The target is a bacterial 2-amino-4-deoxychorismate dehydrogenase.

Target sequence: MKPVRVLGISGSPRRNGNTELLIREFMRGAEAGGHKTELIILAELKISPCTSCGSCQKTGKCIINDDMQLMHKKLLEVDCIVFASPIYFCGVSAQLKSFIDRCQTLWSRKYILKQELISPDKGKRSGYFISTAGNKDYNKVFEGAIFTVKAIFNTLDIKYTGELFFKDMEHKGDILKHPDALKMAFEAGTSLGM

Starting nanobody, numbered sequentially along the chain like the target: QVQLQESGGGLVQAGDSLRLSCAASGRTSSIKVMGWFRQAPGKEREFVAASFLSTYYADSVKGRFTISRNNAKNTVYLQMNSLKPEDTAVYYCVASTGVSFYYGVPSSANAYWGQGTQVTVSS

The two are predicted to dock like this:
Amino acid sequence: MKPVRVLGISGSPRRNGNTELLIREFMRGAEAGGHKTELIILAELKISPCTSCGSCQKTGKCIINDDMQLMHKKLLEVDCIVFASPIYFCGVSAQLKSFIDRCQTLWSRKYILKQELISPDKGKRSGYFISTAGNKDYNKVFEGAIFTVKAIFNTLDIKYTGELFFKDMEHKGDILKHPDALKMAFEAGTSLGM
Amino acid sequence: QVQLQESGGGLVQAGDSLRLSCAASGRTSSIKVMGWFRQAPGKEREFVAASFLSTYYADSVKGRFTISRNNAKNTVYLQMNSLKPEDTAVYYCVASTGVSFYYGVPSSANAYWGQGTQVTVSS
């Protein structure tokens, strides 16, 4: 099995929430599986929402000078991206959505400026989505978030290859009462590239 | 493309056992996870058991149901003991090329479903 570079992006609004704990276990599993890992906690970064200014359509660069400036290169260099977010109103968190919207720069490079985002020599890239919802019985609660994540993966030339969804996660720390969920996340990480 | 065929359902009495089987065919080398979901009348499809690196079970079936897998035959089994009327449902086999089915319905892009087999447990 060939080592890959794995970038985790946690969209949890605060530290040590259920989805942050899940992505940390996934990334721990990926590292145990021999992969190089980096985990970004969006709540610790300063990333302003896209302002729809249009500048990136001309230059391929975003004019907003904040922590997002470092993220575009990271998104293009890695072999696997894992997004994690709790569900708010059938969507991803505001933190993750702001991050995703700031990828408008990469969308503009690809579709407006017609640039090749990913070297043709790079192998296929994969993507995972980890999410939790408080609702016990609504199976469609993840569908909106899935559509959002698939859209950004498509822009980045990433195949949506796996997902871990857990319902009945209402309060901070609820995931700790379900050790099987954390074990599944760890095992999913160890299986990357298999 | 993966195809799944379930077998083994039927009508039994409370306390009885049944064994479900599900055989996968087609492009089976990419399958990472196999498992079972069930759907009772008027309810959402719910997780029952999964075979991945470990085995996983819904709380309602722990200790009564056992999932096992024969990778050489691309077949998963569900041994259901001490059946209760509450276990009455259509049981669906699922195979996934990703890890995508604990407590949620897997994405259709990564998951393949069987047609289902009816299990009915009378009082």

All structures and changes in binding described here come from computation, not from experiment.

Carrying T97→H, V99→N, Y102→T and P106→H, all in CDR3, the first mutant is predicted to bind more weakly than the starting design, our initial incumbent. Binder V99 shares a backbone hydrogen bond with target E163 and rests against L164, M184 and A188, while binder Y102 lies against target F166, A181 and M184. The polar replacements give up these contacts, and neither histidine takes hold. Lost hydrophobic contact is a plausible cause, though no single mutation can be blamed.

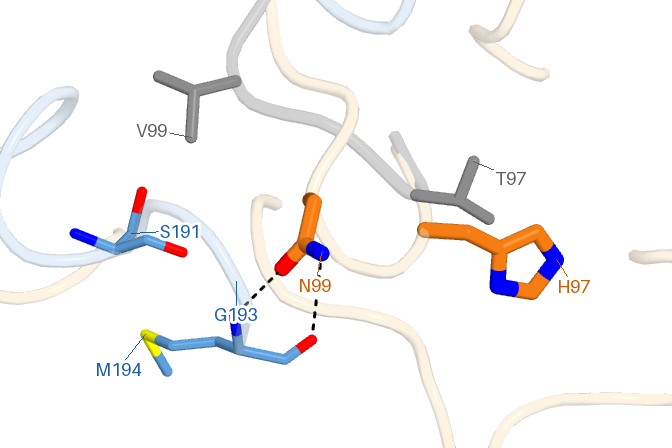
V99→N and T97→H near target S191, G193 and M194, with the old binder laid onto the new pose, old side chains in gray, new ones in orange and target residues in blue. Each close-up shows one of several predicted models, with close polar atoms joined by dashes; a bond that most other predictions lack is treated as absent in the text.

The F52→L, S100→G, Y102→A, P106→I mutant is expected to bind less well. In CDR2, L52 keeps the contact with target E187 but loses A188 and S191. In CDR3, G100 drops a backbone hydrogen bond to target E163, A102 reaches only L164, and I106 stays peripheral. Gains elsewhere apparently cannot make up for this.

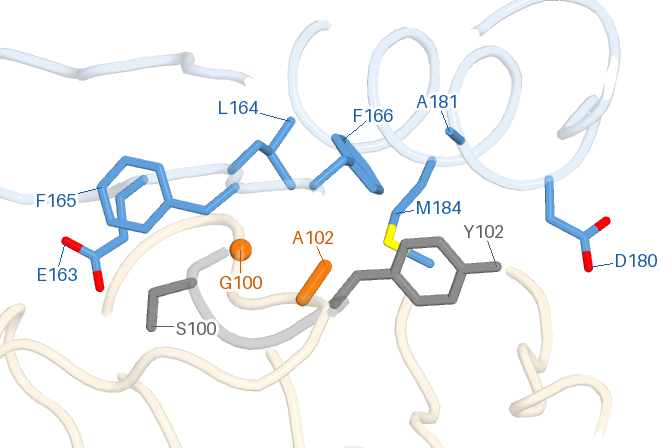
Y102→A and S100→G beside target E163, L164, F166 and M184.

Against the incumbent, the CDR2 mutant with L53→H and S54→R loses on predicted affinity. H53 adds a backbone hydrogen bond to target E187, but R54 forfeits the serine's side-chain bonds to target K183 and E187. The small hydroxyl may fit between these opposite charges better than a long, positive arginine.

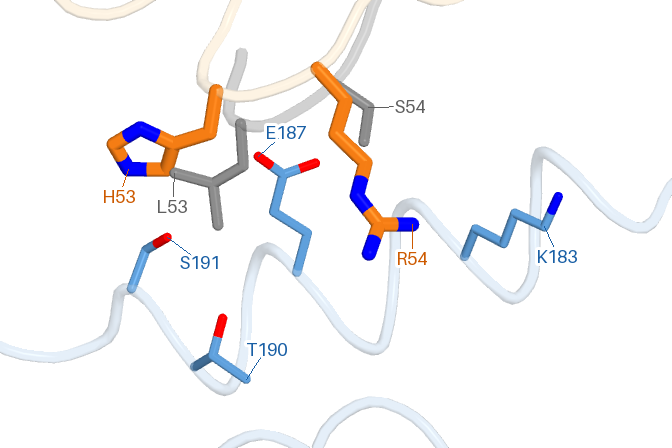
S54→R and L53→H near target K183, E187, T190 and S191.

For F101→I with Y102→W, the predicted affinity shows no real departure from the incumbent's. Binder position 101 is marginal before and after. W102 only brushes target F165, abandoning the tyrosine's contacts with F166, A181 and M184. The contacts do not explain why this costs so little. The starting design remains the incumbent.

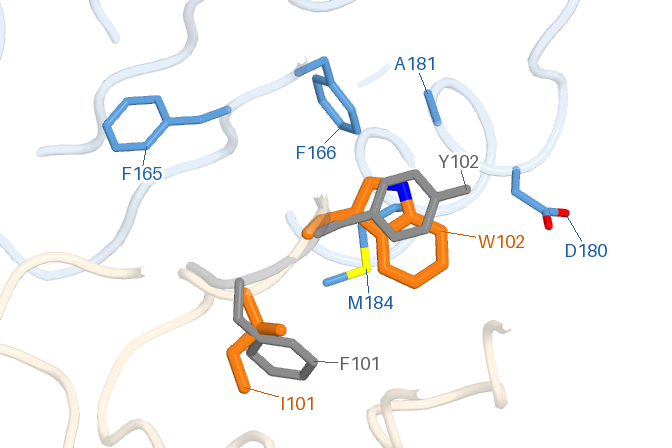
Y102→W and F101→I near target F165, F166, A181 and M184.

Once Y56→F, G98→L, P106→A and A109→T are introduced, the modelled interaction strengthens. In CDR2, F56 trades a hydrogen bond to target E187 for nonpolar contact with it, and still lies against D180, K183 and M184. In CDR3, L98 reaches target Y160 and T161, which glycine could not cover, T109 meets E143, and A106 remains peripheral. The binder also settles into a new position, bringing its F47 to target M184 and its L53 to M194. All four mutations carry forward in the new incumbent.

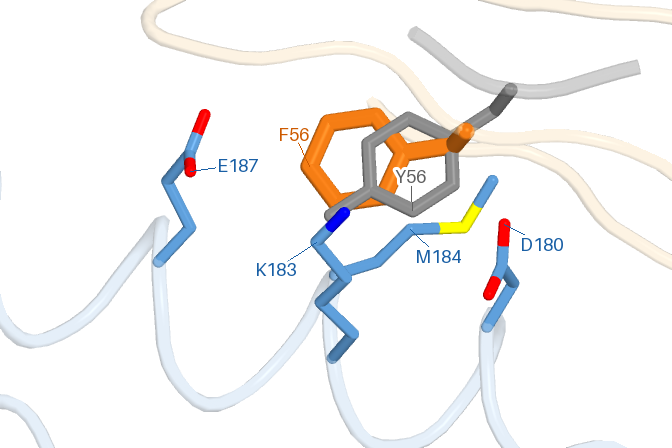
Y56→F among target D180, K183, M184 and E187.

With the reversion F56→Y, the binder forms a far weaker predicted interaction than the incumbent does. The hydroxyl regains its bond to target E187, but backbone bonds from binder L53 to E187 and from binder T55 to K183 disappear. Accommodating the hydroxyl seems to unseat CDR2, so an added hydrogen bond can accompany a net loss.

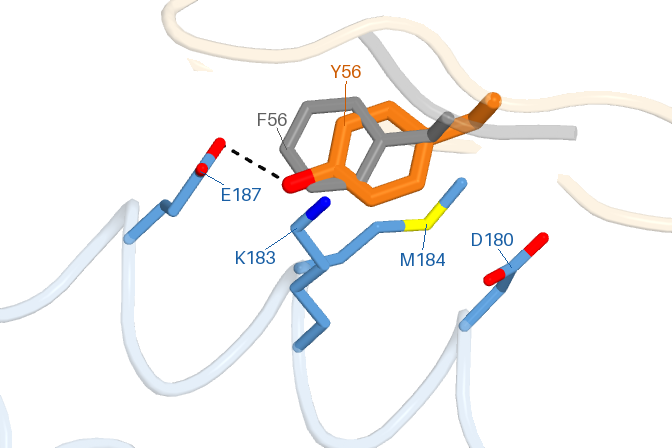
F56→Y among target D180, K183, M184 and E187.

The Y57→K, F101→I mutant is expected to bind much worse. K57 loses the backbone bond to target D180, and the neighboring CDR2 backbone bonds go too. In the incumbent's pose, binder F101 pairs its backbone with target E163 and F165. Isoleucine preserves that pairing but loses contact with L164. The disturbance of CDR2 may matter more, but the two mutations are not separated.

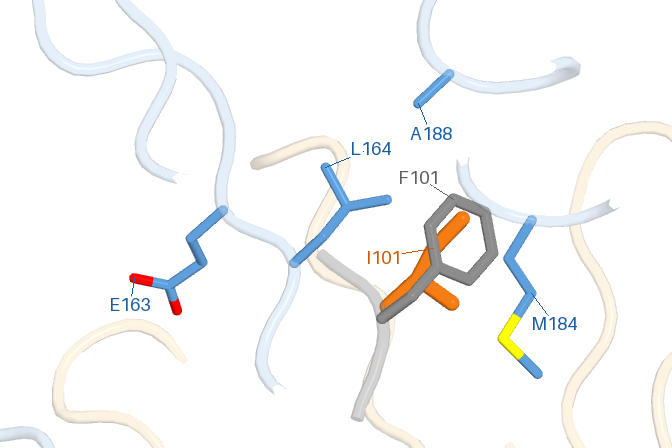
F101→I near target E163, L164, M184 and A188.

Set against the incumbent, the mutant with F52→T, F56→H, S108→N and N110→W loses heavily on predicted affinity. It yields no reliable model of the complex, so its contacts are unknown. It removes both phenylalanines that lie against the target helix around E187, along with the asparagine that bonds to target K150 and E163. Any of these losses could contribute.

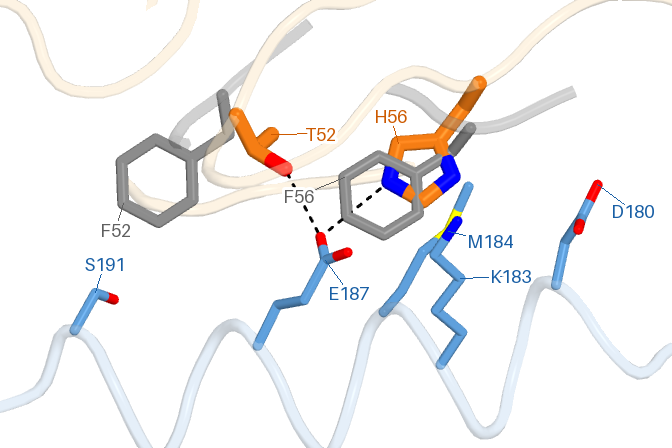
F56→H and F52→T near target K183, M184, E187 and S191, in an uncertain model.

For F52→G with S54→K, the prediction is a steep decline from the incumbent. K54 forms a salt bridge with target E187 and a hydrogen bond to T190, but G52 makes no lasting contact. CDR2 loses backbone bonds, and like charges approach each other: binder D59 nears target D180, and binder K62 nears target K183. The new salt bridge evidently does not offset a poorly seated loop.

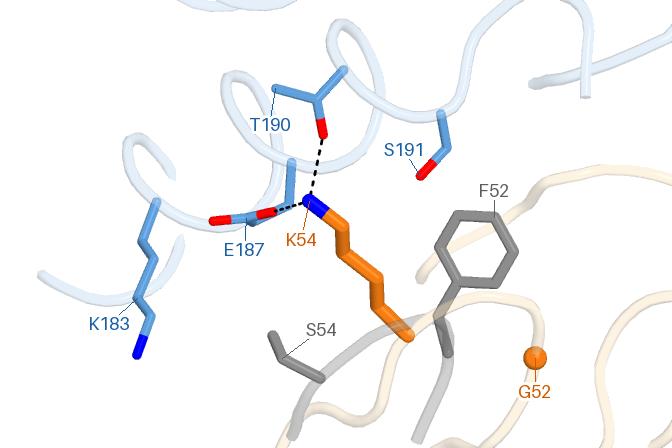
S54→K and F52→G near target K183, E187, T190 and S191.

When L98→I is introduced, the modelled interaction persists essentially unaltered. Isoleucine keeps the contacts with target Y160 and T161 and extends to G162 and E163. Either branched hydrophobic side chain seems adequate here, and the incumbent retains leucine.

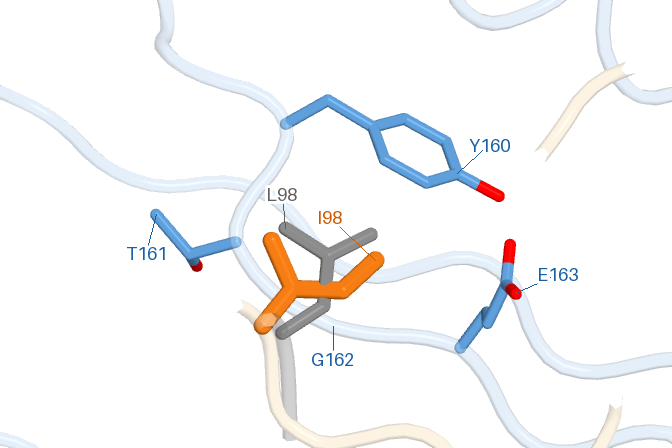
L98→I along target Y160, T161, G162 and E163.

Carrying F52→M alone, the binder is predicted to hold the target far more weakly. Methionine leaves target E187 and S191 for M184, the binder moves, and backbone bonds from its T55 and Y57 are lost. Hydrophobicity alone seems insufficient, and the rigid ring may be what positions CDR2.

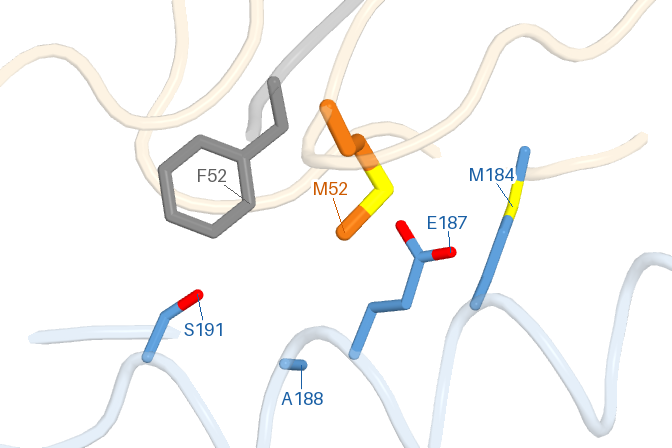
F52→M near target M184, E187, A188 and S191.

The S30→G, S108→A mutant is predicted to bind better. Position 30, in CDR1, has no stable target contact in either form, and A108 gives up a faint one with target E163. The gains lie nearby in CDR3, where V105 meets target F142 and F165 and S107 bonds to the backbone of target N139. An indirect effect on loop shape is possible, but the mutated residues' own contacts offer no explanation. Both mutations pass into the new incumbent.

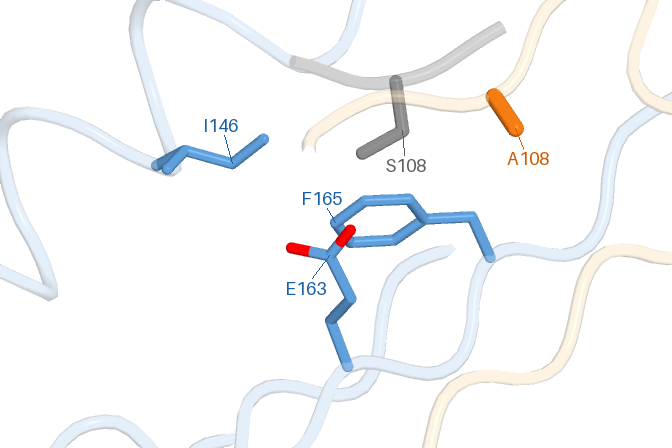
S108→A near target I146, E163 and F165.

Against this incumbent, the L53→K, Y103→F mutant loses by a wide margin on predicted affinity. K53 keeps only target S191, losing M194 and both the contact and the backbone bond with E187. F103 retains its backbone pairing with target F165 and K167 but withdraws from A181 and M184. Each change reduces nonpolar contact, and either could be responsible.

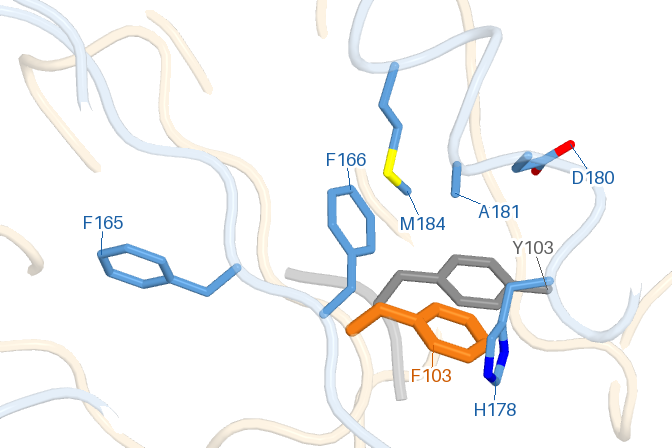
Y103→F near target F166, H178, A181 and M184.

For L98→A, computed affinity declines sharply from the incumbent's. Alanine loses target Y160 and only grazes T161 and G162, while binder F101 and Y103 lose contact with target A188 and A181, respectively. Since isoleucine was tolerated, position 98 appears to need hydrophobic bulk more than one exact shape.

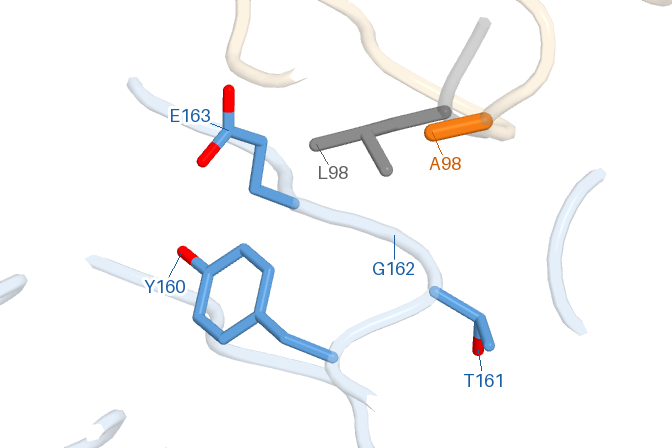
L98→A along target Y160, T161, G162 and E163.

Once V105→S is introduced, the predicted interaction strengthens. Valine lay against target F142, F165 and K167. Serine instead hydrogen-bonds to K167 and D168, with a further backbone bond to D168, while binder A106 takes up contact with F165. A small polar residue seems to suit this charged target loop. The mutant becomes the incumbent.

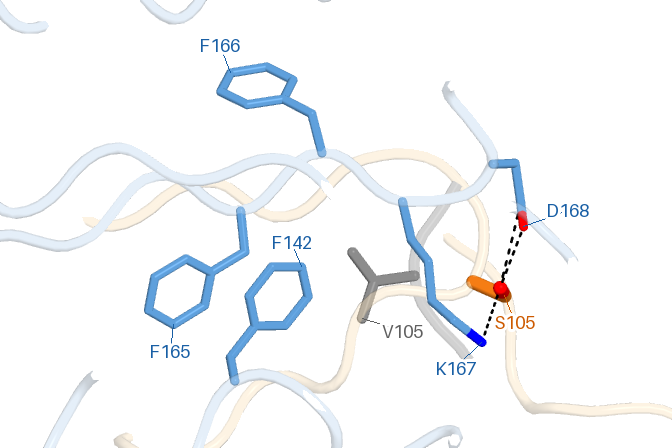
V105→S near target F142, F165, K167 and D168.

With Y103→F alone, the binder forms a weaker modelled interaction than the incumbent. The tyrosine pairs its backbone with target F165 and K167 and nestles among F166, M169, H178, A181 and M184. This time phenylalanine keeps none of these contacts, the binder is displaced, and its F101 loses its own backbone pairing. The hydroxyl appears to matter, although no hydrogen bond from it is seen that would explain why.

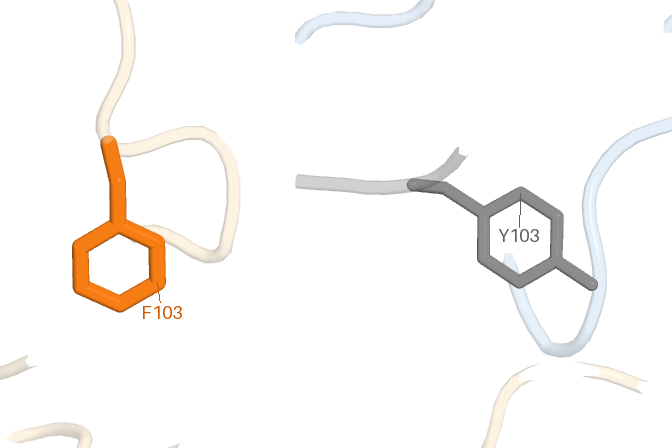
Y103→F, with the old binder laid onto the new pose and no target residue close enough to be drawn.

The F101→L mutant is expected to bind about as well as the incumbent. Leucine preserves the backbone bonds to target E163 and F165 and the contacts with L164 and M184, though it misses A188, and binder S105 loses its bond to target K167. An aromatic ring seems dispensable here. The incumbent keeps F101.

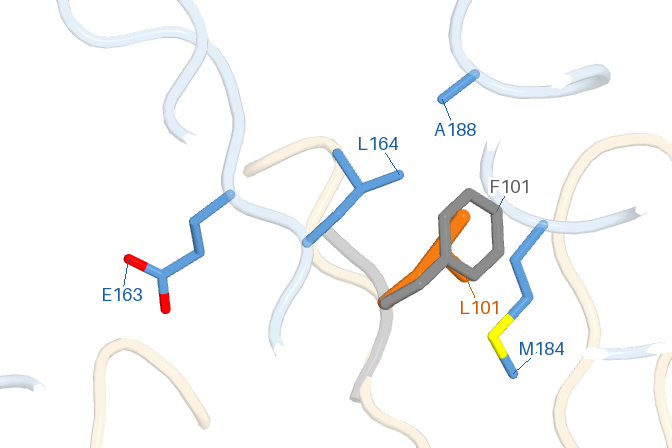
F101→L near target E163, L164, M184 and A188.

The best design overall thus carries S30→G, Y56→F, G98→L, V105→S, P106→A, S108→A and A109→T. It is predicted to bind far better than the starting nanobody, and its interface is modelled with confidence.

Final sequence: QVQLQESGGGLVQAGDSLRLSCAASGRTSGIKVMGWFRQAPGKEREFVAASFLSTFYADSVKGRFTISRNNAKNTVYLQMNSLKPEDTAVYYCVASTLVSFYYGSASATNAYWGQGTQVTVSS

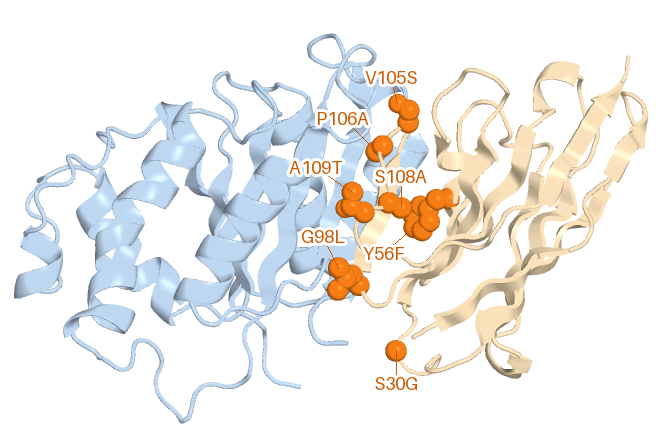
The final complex, with the target in pale blue, the binder in pale orange and the side chains that differ from the start as orange spheres.

The predictions favor a binder that grips two neighboring features of this target. Along the target strand and its flanks, from T161 to K167, CDR3 pairs its backbone through positions 99, 101 and 103. The favored side chains are leucine or isoleucine at 98, phenylalanine or leucine at 101, tyrosine at 103, and a small polar serine at 105, facing target K167 and D168. Binder V99 and N110 add contacts, though neither was varied alone.

Along the target helix from D180 to S191, the predictions favor phenylalanine at binder positions 52 and 56, with L53 and S54 retained and the CDR2 backbone bonded to target D180, K183 and E187. They disfavor a hydroxyl on ring 56, losing the hydroxyl at 103, methionine at 52 and alanine at 98. Despite the target's nearby acidic residues, every mutant that brought lysine or arginine into CDR2 was predicted to bind worse, though each also carried another mutation.